# Stepwise edits to a nanobody against an HTH hxlR-type domain-containing protein

The target is an HTH hxlR-type domain-containing protein.

Target sequence: MRKENSTNTINKKIINNICSTAHTLSVIGGRWKPSILWLLLDNKLRYNELRKAIPGISERVLVLQLRELENDQLVKRVIFPEVPPRVEYELTPLGRSMEVMLQHMTDWGAMHRKHSSKQVKELVTEDKA

Starting nanobody, numbered sequentially along the chain: QVQLQESGGGLVQAGGSLRLSCAASGSTSSIIFTGWYRQAPGKEREFVAGIVSDGGTAYADSVKGRFTISRDNAKNTVYLQMNSLKPEDTAVYYCAVGALGSTSSNVDPNGVADYWGQGTQVTVSS

Folding the sequences together gives this model.
């Protein structure tokens, strides 16, 4: 049985206390949360709009990711009392404060993708020569 | 975590009234939506009435003017007052809530409800 004061638990507390980047990744890390946050920067979105905009995510995973983001106070769910009820998701002020960071992550990702594509193109050209 | 307890169902003659109750316990301050749904034998579950945390309400056309949803925050209870009942209202009635920070494994693809009650039978005889 894992105790609160196990060596593993103590090591996680130390890392999170001295590395703010590690803390950020503990909050928004993973395959899905940055993409969800990025999409919500521009618009409030309905659940189905988010699902369609993130290829490969299952409905079960998307709901769980959204609930975790709500629990971390980055996203809020707004339910409209229509027939049937309508749900939209939007960033909180805290979630919106991540905008500059998300933009930098996106810019770096695009640059790295171009770098990787050039390497593949160069290798294919050399093989054919 | 939110637990729901429904009560108030039963057998009633056409034209009669029933009041359903949905008592919530656990993390009740996180509730942002409470709704009543119903499912008749051989039919899909349908929305009946709902109330959001700011007090806005909505009713299905089939029950508008006959049913009233209300909330007692002191008791963490939502009521559905059902008047002028018809045989067509016969169904199992379910209470459902949407709550912030839900960890429920009962996934609604539309993301509206996170927790559901067990259901209460309402039977309206002619």
């Amino acid at each position: 049985m894992r105790k609160e004061n196990s060596t593993n638990t103590i090591n996680k507390k130390i890392i999170n206390n001295i590395c703010s980047t590690a803390h950020t990744l503990s909050v928004i890390g993973g395959r899905w949360k940055p993409s969800i946050l990025w999409l919500l920067l521009d618009n409030k979105l309905r659940y189905n709009e988010l699902r369609k905009a993130i290829p490969g995510i299952s409905e079960r995973v998307l709901v769980l990711q959204l609930r975790e983001l709500e629990n971390d106070q980055l996203v809020k769910r707004v339910i409209f009392p229509e027939v049937p009820p309508r749900v939209e998701y939007e960033l909180t002020p805290l979630g919106r404060s991540m905008e500059v960071m998300l933009q930098h992550m996106t810019d770096w990702g695009a640059m790295h993708r171009k770098h990787s594509s050039k390497q593949v193109k160069e290798l294919v050209t050399e093989d054919k020569a | 975590q939110v637990q729901l307890q429904e009560s108030g169902g039963g057998l009633v003659q056409a034209g009669g009234s029933l009041r359903l109750s949905c008592a919530a316990s656990g993390s009740t301050s996180s509730i942002i939506f409470t709704g009543w749904y119903r499912q008749a034998p051989g039919k899909e579950r349908e929305f009946v009435a709902g109330i959001v945390s700011d007090g806005g309400t909505a009713y299905a056309d089939s029950v508008k003017g006959r049913f009233t949803i209300s909330r007692d925050n002191a008791k963490n209870t939502v009521y559905l007052q059902m008047n002028s009942l018809k045989p067509e209202d016969t169904a199992v009635y379910y209470c459902a809530v949407g709550a912030l920070g839900s960890t429920s494994s009962n996934v609604d693809p539309n993301g509206v409800a996170d927790y559901w009650g067990q259901g209460t039978q309402v039977t309206v005889s002619s």

All structures and binding changes below are computed predictions, unconfirmed by measurement.

## Step 1: D to Y at position 114

The edit replaces an acidic CDR3 residue with an aromatic one. The starting nanobody has no reliable pose, so its contacts cannot be assigned. The prediction: probably a worse binder. The variant also lacks a reliable pose, and the start remains the current lead.

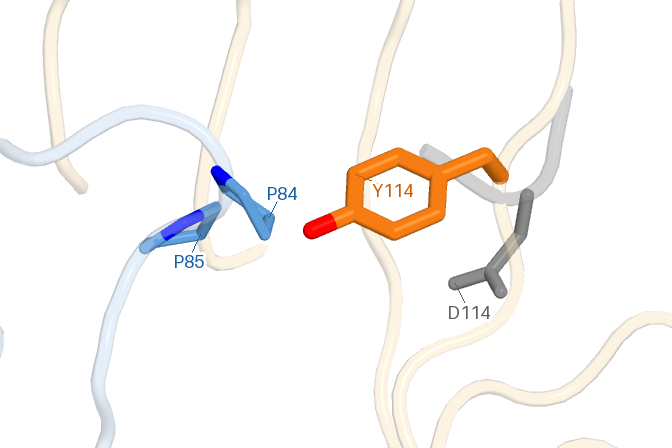
D to Y at position 114 near target P84 and P85, with the old binder overlaid on the new pose (old side chain gray, new orange, target blue). These views use one predicted model apiece and draw its polar contacts as dashes; the description keeps to bonds found in a majority of the models.

## Step 2: F to V at position 33 and A to L at position 58

Binder F33 in CDR1 loses its ring while A58 in CDR2 grows, and neither has known partners. The pair is likely a setback for predicted binding. Placement stays uncertain, and the two effects cannot be separated.

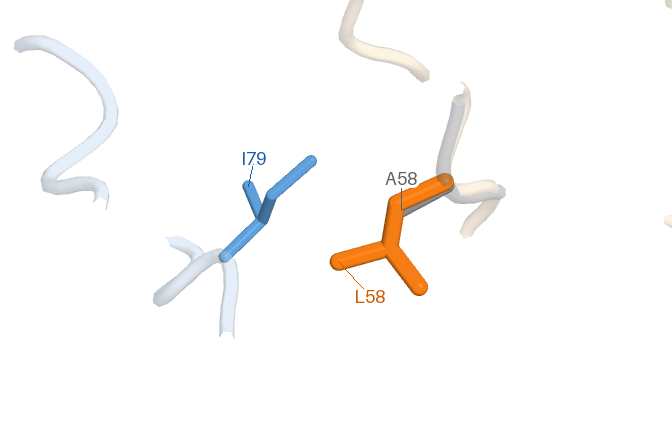
A to L at position 58, overlaid on the new pose, with target I79.

## Step 3: V to R at position 107

A small hydrophobic CDR3 residue becomes long and positively charged. The likely effect is that modelled binding gets weaker. No dependable interface emerges to explain why.

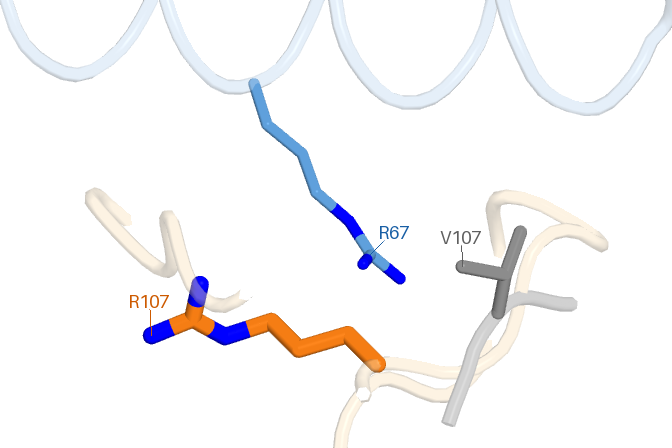
V to R at position 107, overlaid on the new pose, with target R67.

## Step 4: G to E at position 111

A flexible CDR3 glycine acquires an acidic side chain. The computed result is probably a worse binder. With the pose unresolved, the loss cannot be traced to charge or bulk.

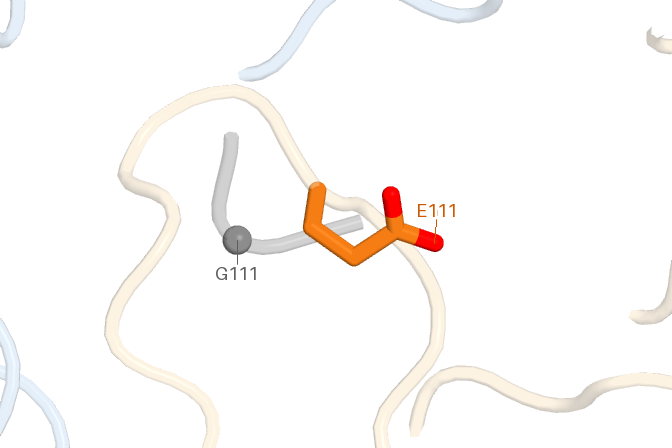
G to E at position 111, overlaid on the new pose, with no target residue close enough to draw.

## Step 5: I to T at position 32 and P to V at position 109

Binder I32 in CDR1 becomes smaller and more polar, and CDR3 loses the backbone constraint of P109. Together the edits are a predicted setback. The nanobody still has no settled position, and neither edit can be singled out.

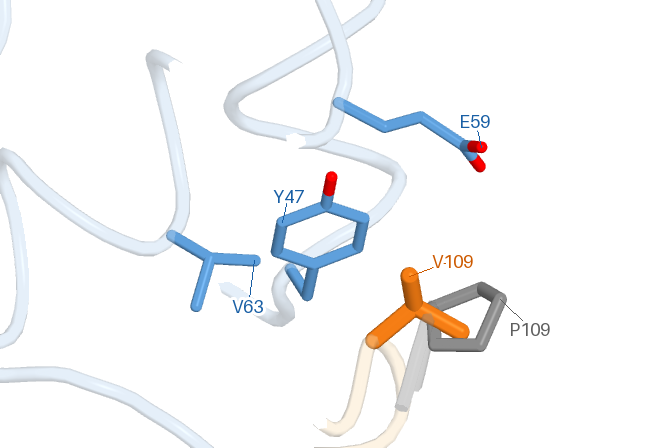
P to V at position 109, with target Y47, E59 and V63.

## Step 6: I to T at position 32 and G to D at position 111

The same CDR1 threonine now accompanies a short acidic side chain in CDR3. The likely effect is weaker predicted binding. There are no trustworthy contacts to interpret.

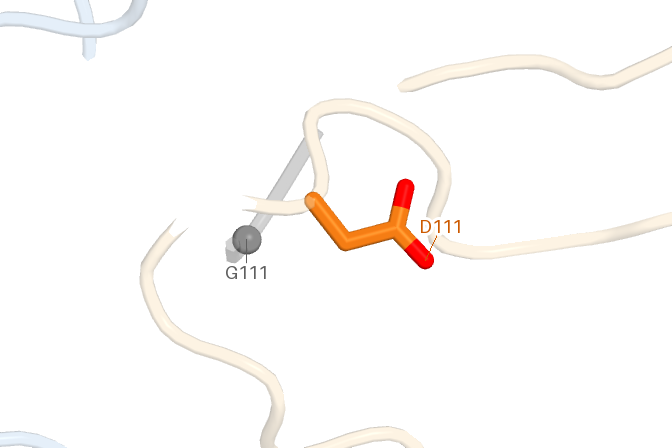
G to D at position 111, overlaid on the new pose, with no target residue in drawing range.

## Step 7: I to Y at position 32 and G to R at position 111

CDR1 gains an aromatic ring and CDR3 a positive charge. The prediction: probably a poorer binder, again without a clear pose. Neither charge has helped at position 111, although only glutamate has been tested alone.

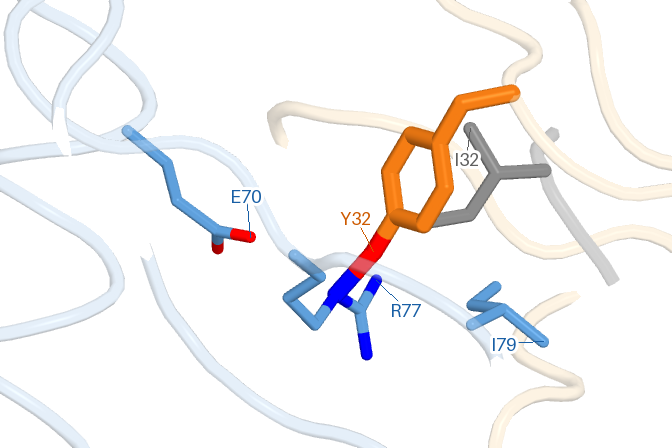
I to Y at position 32, with target E70, R77 and I79.

## Step 8: A to Y at position 58

The methyl group of binder A58 in CDR2 gives way to a large aromatic side chain. This edit is likely a setback in the model. Both enlargements here occur in losing designs, but the uncertain geometry cannot establish crowding as the cause.

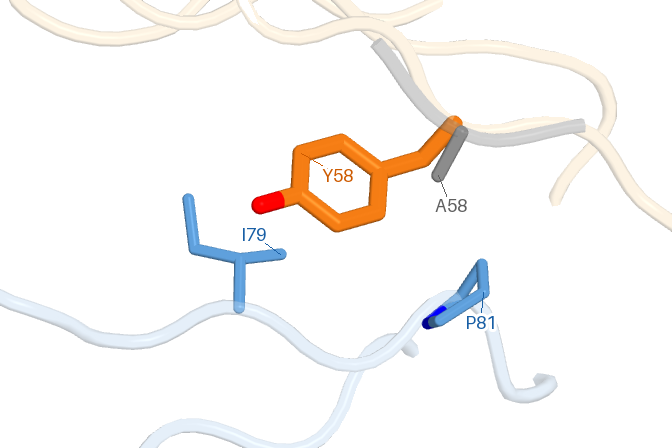
A to Y at position 58, overlaid on the new pose, with target I79 and P81.

## Step 9: I to Y at position 32

The CDR1 tyrosine from step 7 is tested alone. The expected effect is that binding gets weaker. Tyrosine thus appears unfavorable even without the arginine, though no reliable pose shows why.

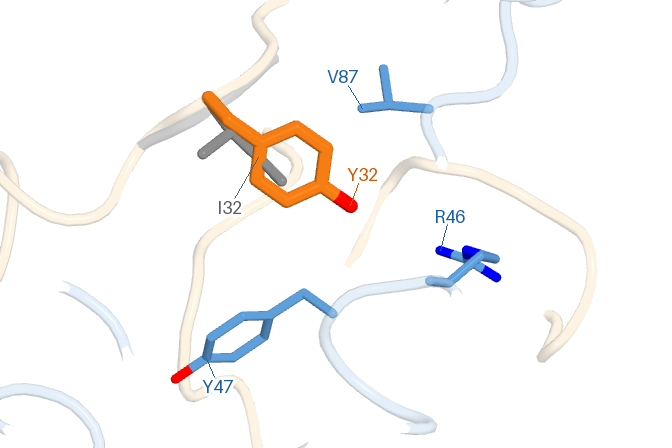
I to Y at position 32, overlaid on the new pose, with target R46, Y47 and V87.

## Step 10: Y to W at position 59

Binder Y59 in CDR2 becomes a larger aromatic residue. By prediction, this is probably a worse binder. Its contacts remain undefined, and the starting sequence is still the current lead.

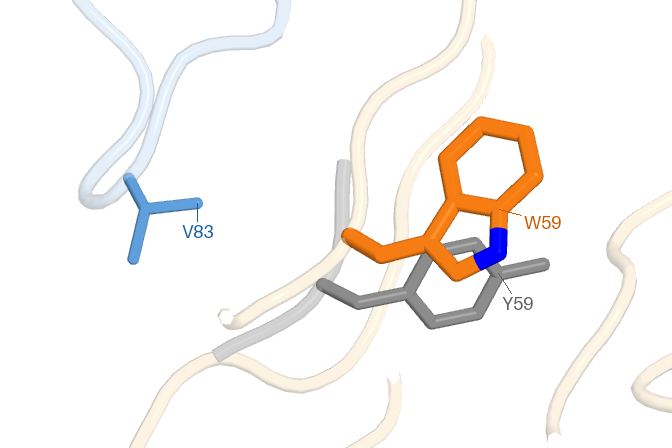
Y to W at position 59, with target V83.

## Step 11: V to P at position 107

Binder V107 in CDR3, which has no assignable contacts, becomes proline. The edit is likely an improvement in predicted binding, and the variant becomes the current lead.

The nanobody now adopts a credible pose, with P107 resting against V63 and L64 on a target helix. Proline keeps a compact nonpolar surface while restricting the backbone, so it may hold the loop in a shape that suits this hydrophobic patch. The arginine of step 3 offers neither property.

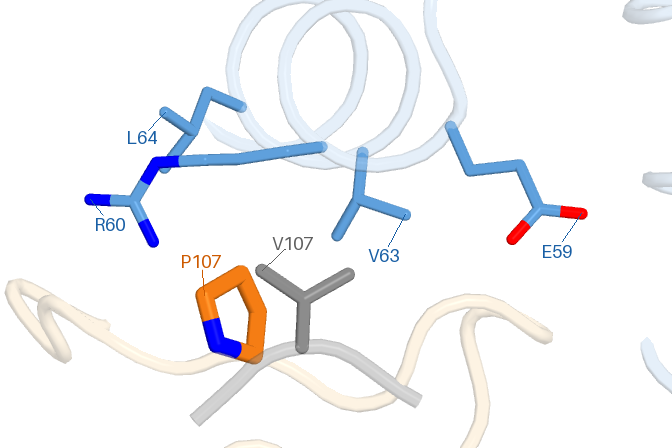
V to P at position 107, with target E59, R60, V63 and L64.

## Step 12: G to P at position 111

In the current lead, the backbone of CDR3 residue G111 hydrogen-bonds to target R67 and R77. The likely effect of proline here is that modelled binding gets stronger, and the edit is carried forward.

P111 keeps both bonds and adds packing against target Y47 and V63. Nearby, binder P109 settles against target R60 and V63. Binder P107 takes over from S105 in making a backbone hydrogen bond to target R60, but leaves V63 and L64. Proline plausibly stiffens the loop and adds nonpolar contact. The charged residues tried here lack its ring, although they were also tested without P107.

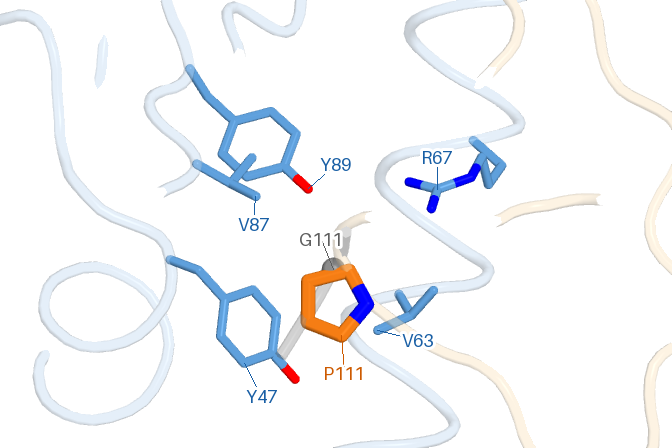
G to P at position 111, with target Y47, V63, R67, V87 and Y89.

## Step 13: F to Y at position 33

The edit adds a hydroxyl to binder F33 in CDR1, which lies against target I79 and P85. The prediction: probably a worse binder, so phenylalanine stays.

Y33 touches the same two residues, so the contacts do not explain the loss. One possibility is that a polar group is costly beside this nonpolar surface.

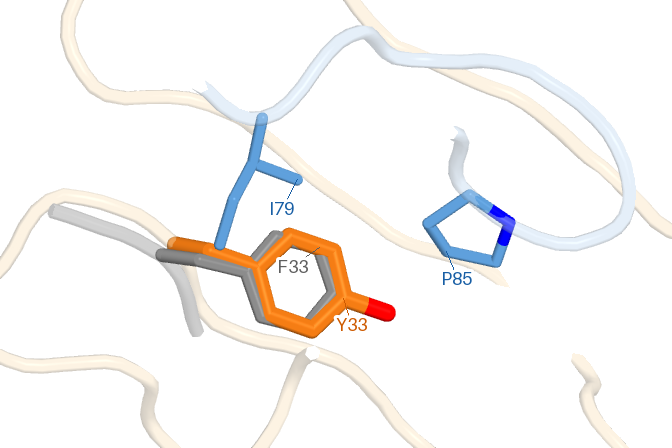
F to Y at position 33, with target I79 and P85.

## Step 14: P to R at position 107

Arginine replaces the CDR3 proline whose backbone hydrogen-bonds to target R60. The edit is a predicted setback and is dropped.

R107 only grazes R60, and the bond is gone. A looser backbone and repulsion between the two arginines may both contribute, consistent with arginine also faring worse than valine in step 3.

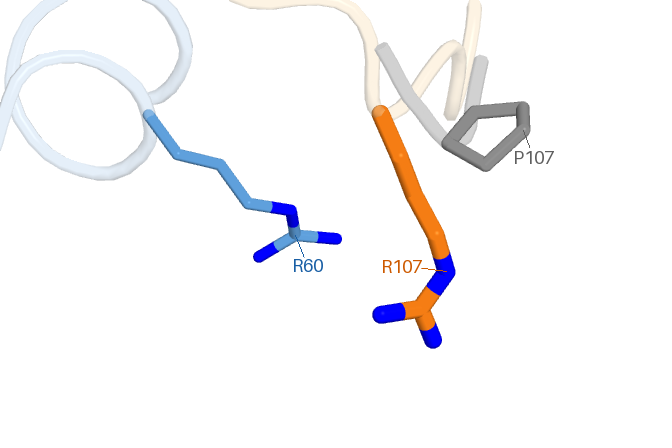
P to R at position 107, with target R60.

## Step 15: Y to V at position 59 and G to A at position 98

Binder Y59 in CDR2 makes marginal contact with target V83, as does G98 in CDR3 with target R77. The likely effect of the pair is that predicted binding gets much stronger. Both edits enter the current lead.

V59 still only brushes V83, and A98 lightly touches R77 and I79. Elsewhere, binder N106 gains a hydrogen bond to target R60, and P107 returns to target V63 and L64. Binder P109 leaves V63, while N110 and V112 lose backbone hydrogen bonds to target R67 and R77, respectively. Direct contacts hardly account for so large a gain, which may instead reflect a better-seated CDR3. Neither edit can be credited alone.

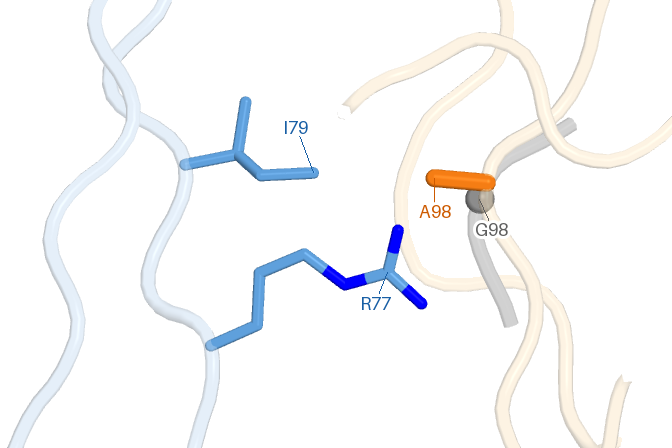
G to A at position 98, with target R77 and I79.

## Step 16: G to A at position 101

A methyl group is added to binder G101 in CDR3, whose backbone hydrogen-bonds to target N71. The computed result is probably a worse binder, and glycine is retained.

A101 loses the bond and scarcely reaches N71. Three other contacts disappear: binder L100 with target E70, N106 with R60, and P107 with V63. Glycine may permit a turn or close approach that alanine hinders, disturbing the rest of the loop.

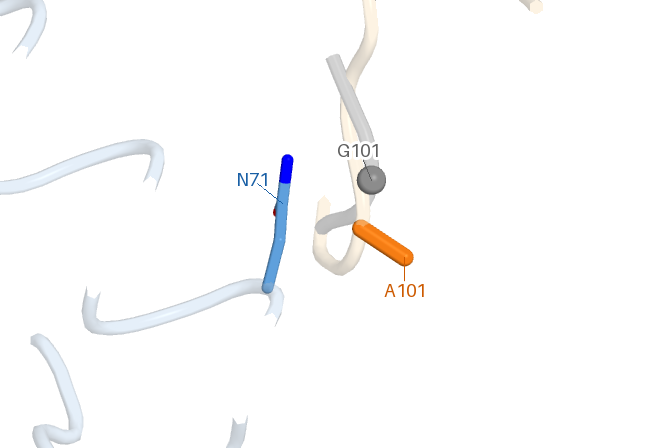
G to A at position 101, with target N71.

## Step 17: A to P at position 99

Proline replaces binder A99 in CDR3, which makes a backbone hydrogen bond to R77 on a target strand. The edit is likely a major setback for predicted binding and is not kept.

The pose shifts, leaving P99 in only glancing contact with R77. Binder V112 gains packing against target V87, but L100 leaves target E70, and G101 and S102 both lose their backbone bonds to target N71. Proline has no amide hydrogen and allows few backbone angles, either of which could disrupt this hydrogen-bonded stretch.

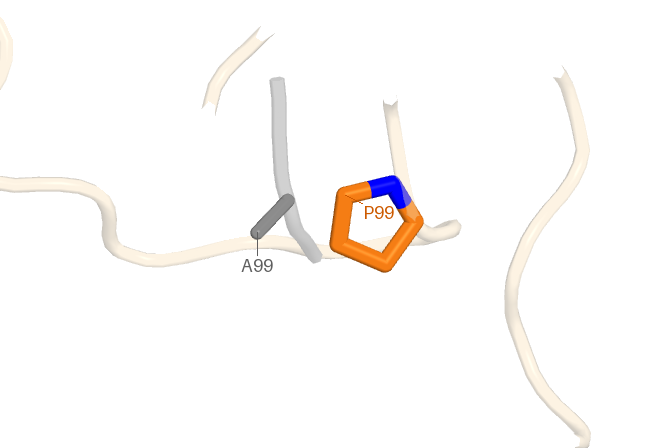
A to P at position 99, with no target residue near enough to draw.

## The final design and what the target favors

The best design is the lead from step 15, which is predicted to bind far better than the start and has a confidently modelled interface. It carries Y to V at position 59, G to A at position 98, V to P at position 107 and G to P at position 111.

Final sequence: QVQLQESGGGLVQAGGSLRLSCAASGSTSSIIFTGWYRQAPGKEREFVAGIVSDGGTAVADSVKGRFTISRDNAKNTVYLQMNSLKPEDTAVYYCAVAALGSTSSNPDPNPVADYWGQGTQVTVSS

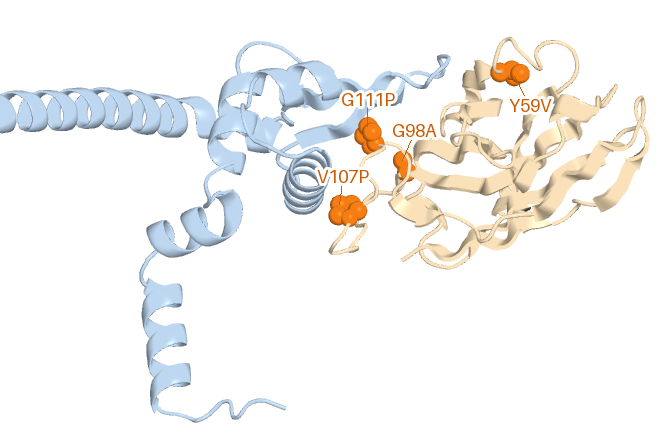
The final complex, with the target pale blue, the binder pale orange and side chains that differ from the start as orange spheres.

The predictions favor compact, rigid, nonpolar residues in the later part of CDR3. Binder P107 lies against target V63, L64 and R67, P109 against E59 and R60, and P111 against Y47 and V87. Earlier in the loop, they favor a backbone free to hydrogen-bond, joining binder A99 to target R77, and G101 and S102 to target N71, while L100 rests against target E70. The target's arginines also take polar side chains: binder S102 bonds to R67, N106 bonds to R60, and D114 forms a salt bridge with R77.

The target's strand and loop from I79 to P85 are met by hydrophobic residues. Binder I32, F33, V52 and V112 gather around I79, framework F47 covers target V83 and P85, and the small A58 meets target P81 and E82. Binder V59 and A98 are favored as a pair despite little direct contact.

The predictions argue against arginine at binder position 107, alanine at 101, tyrosine at 33 and especially proline at 99. Tyrosine at 32, 58 or 114, tryptophan at 59 and glutamate at 111 are also disfavored, though only tested in designs without a reliable pose. Overall, they favor stiffening CDR3 where proline can lie against nonpolar target surface, while preserving the backbone of positions 99 to 102.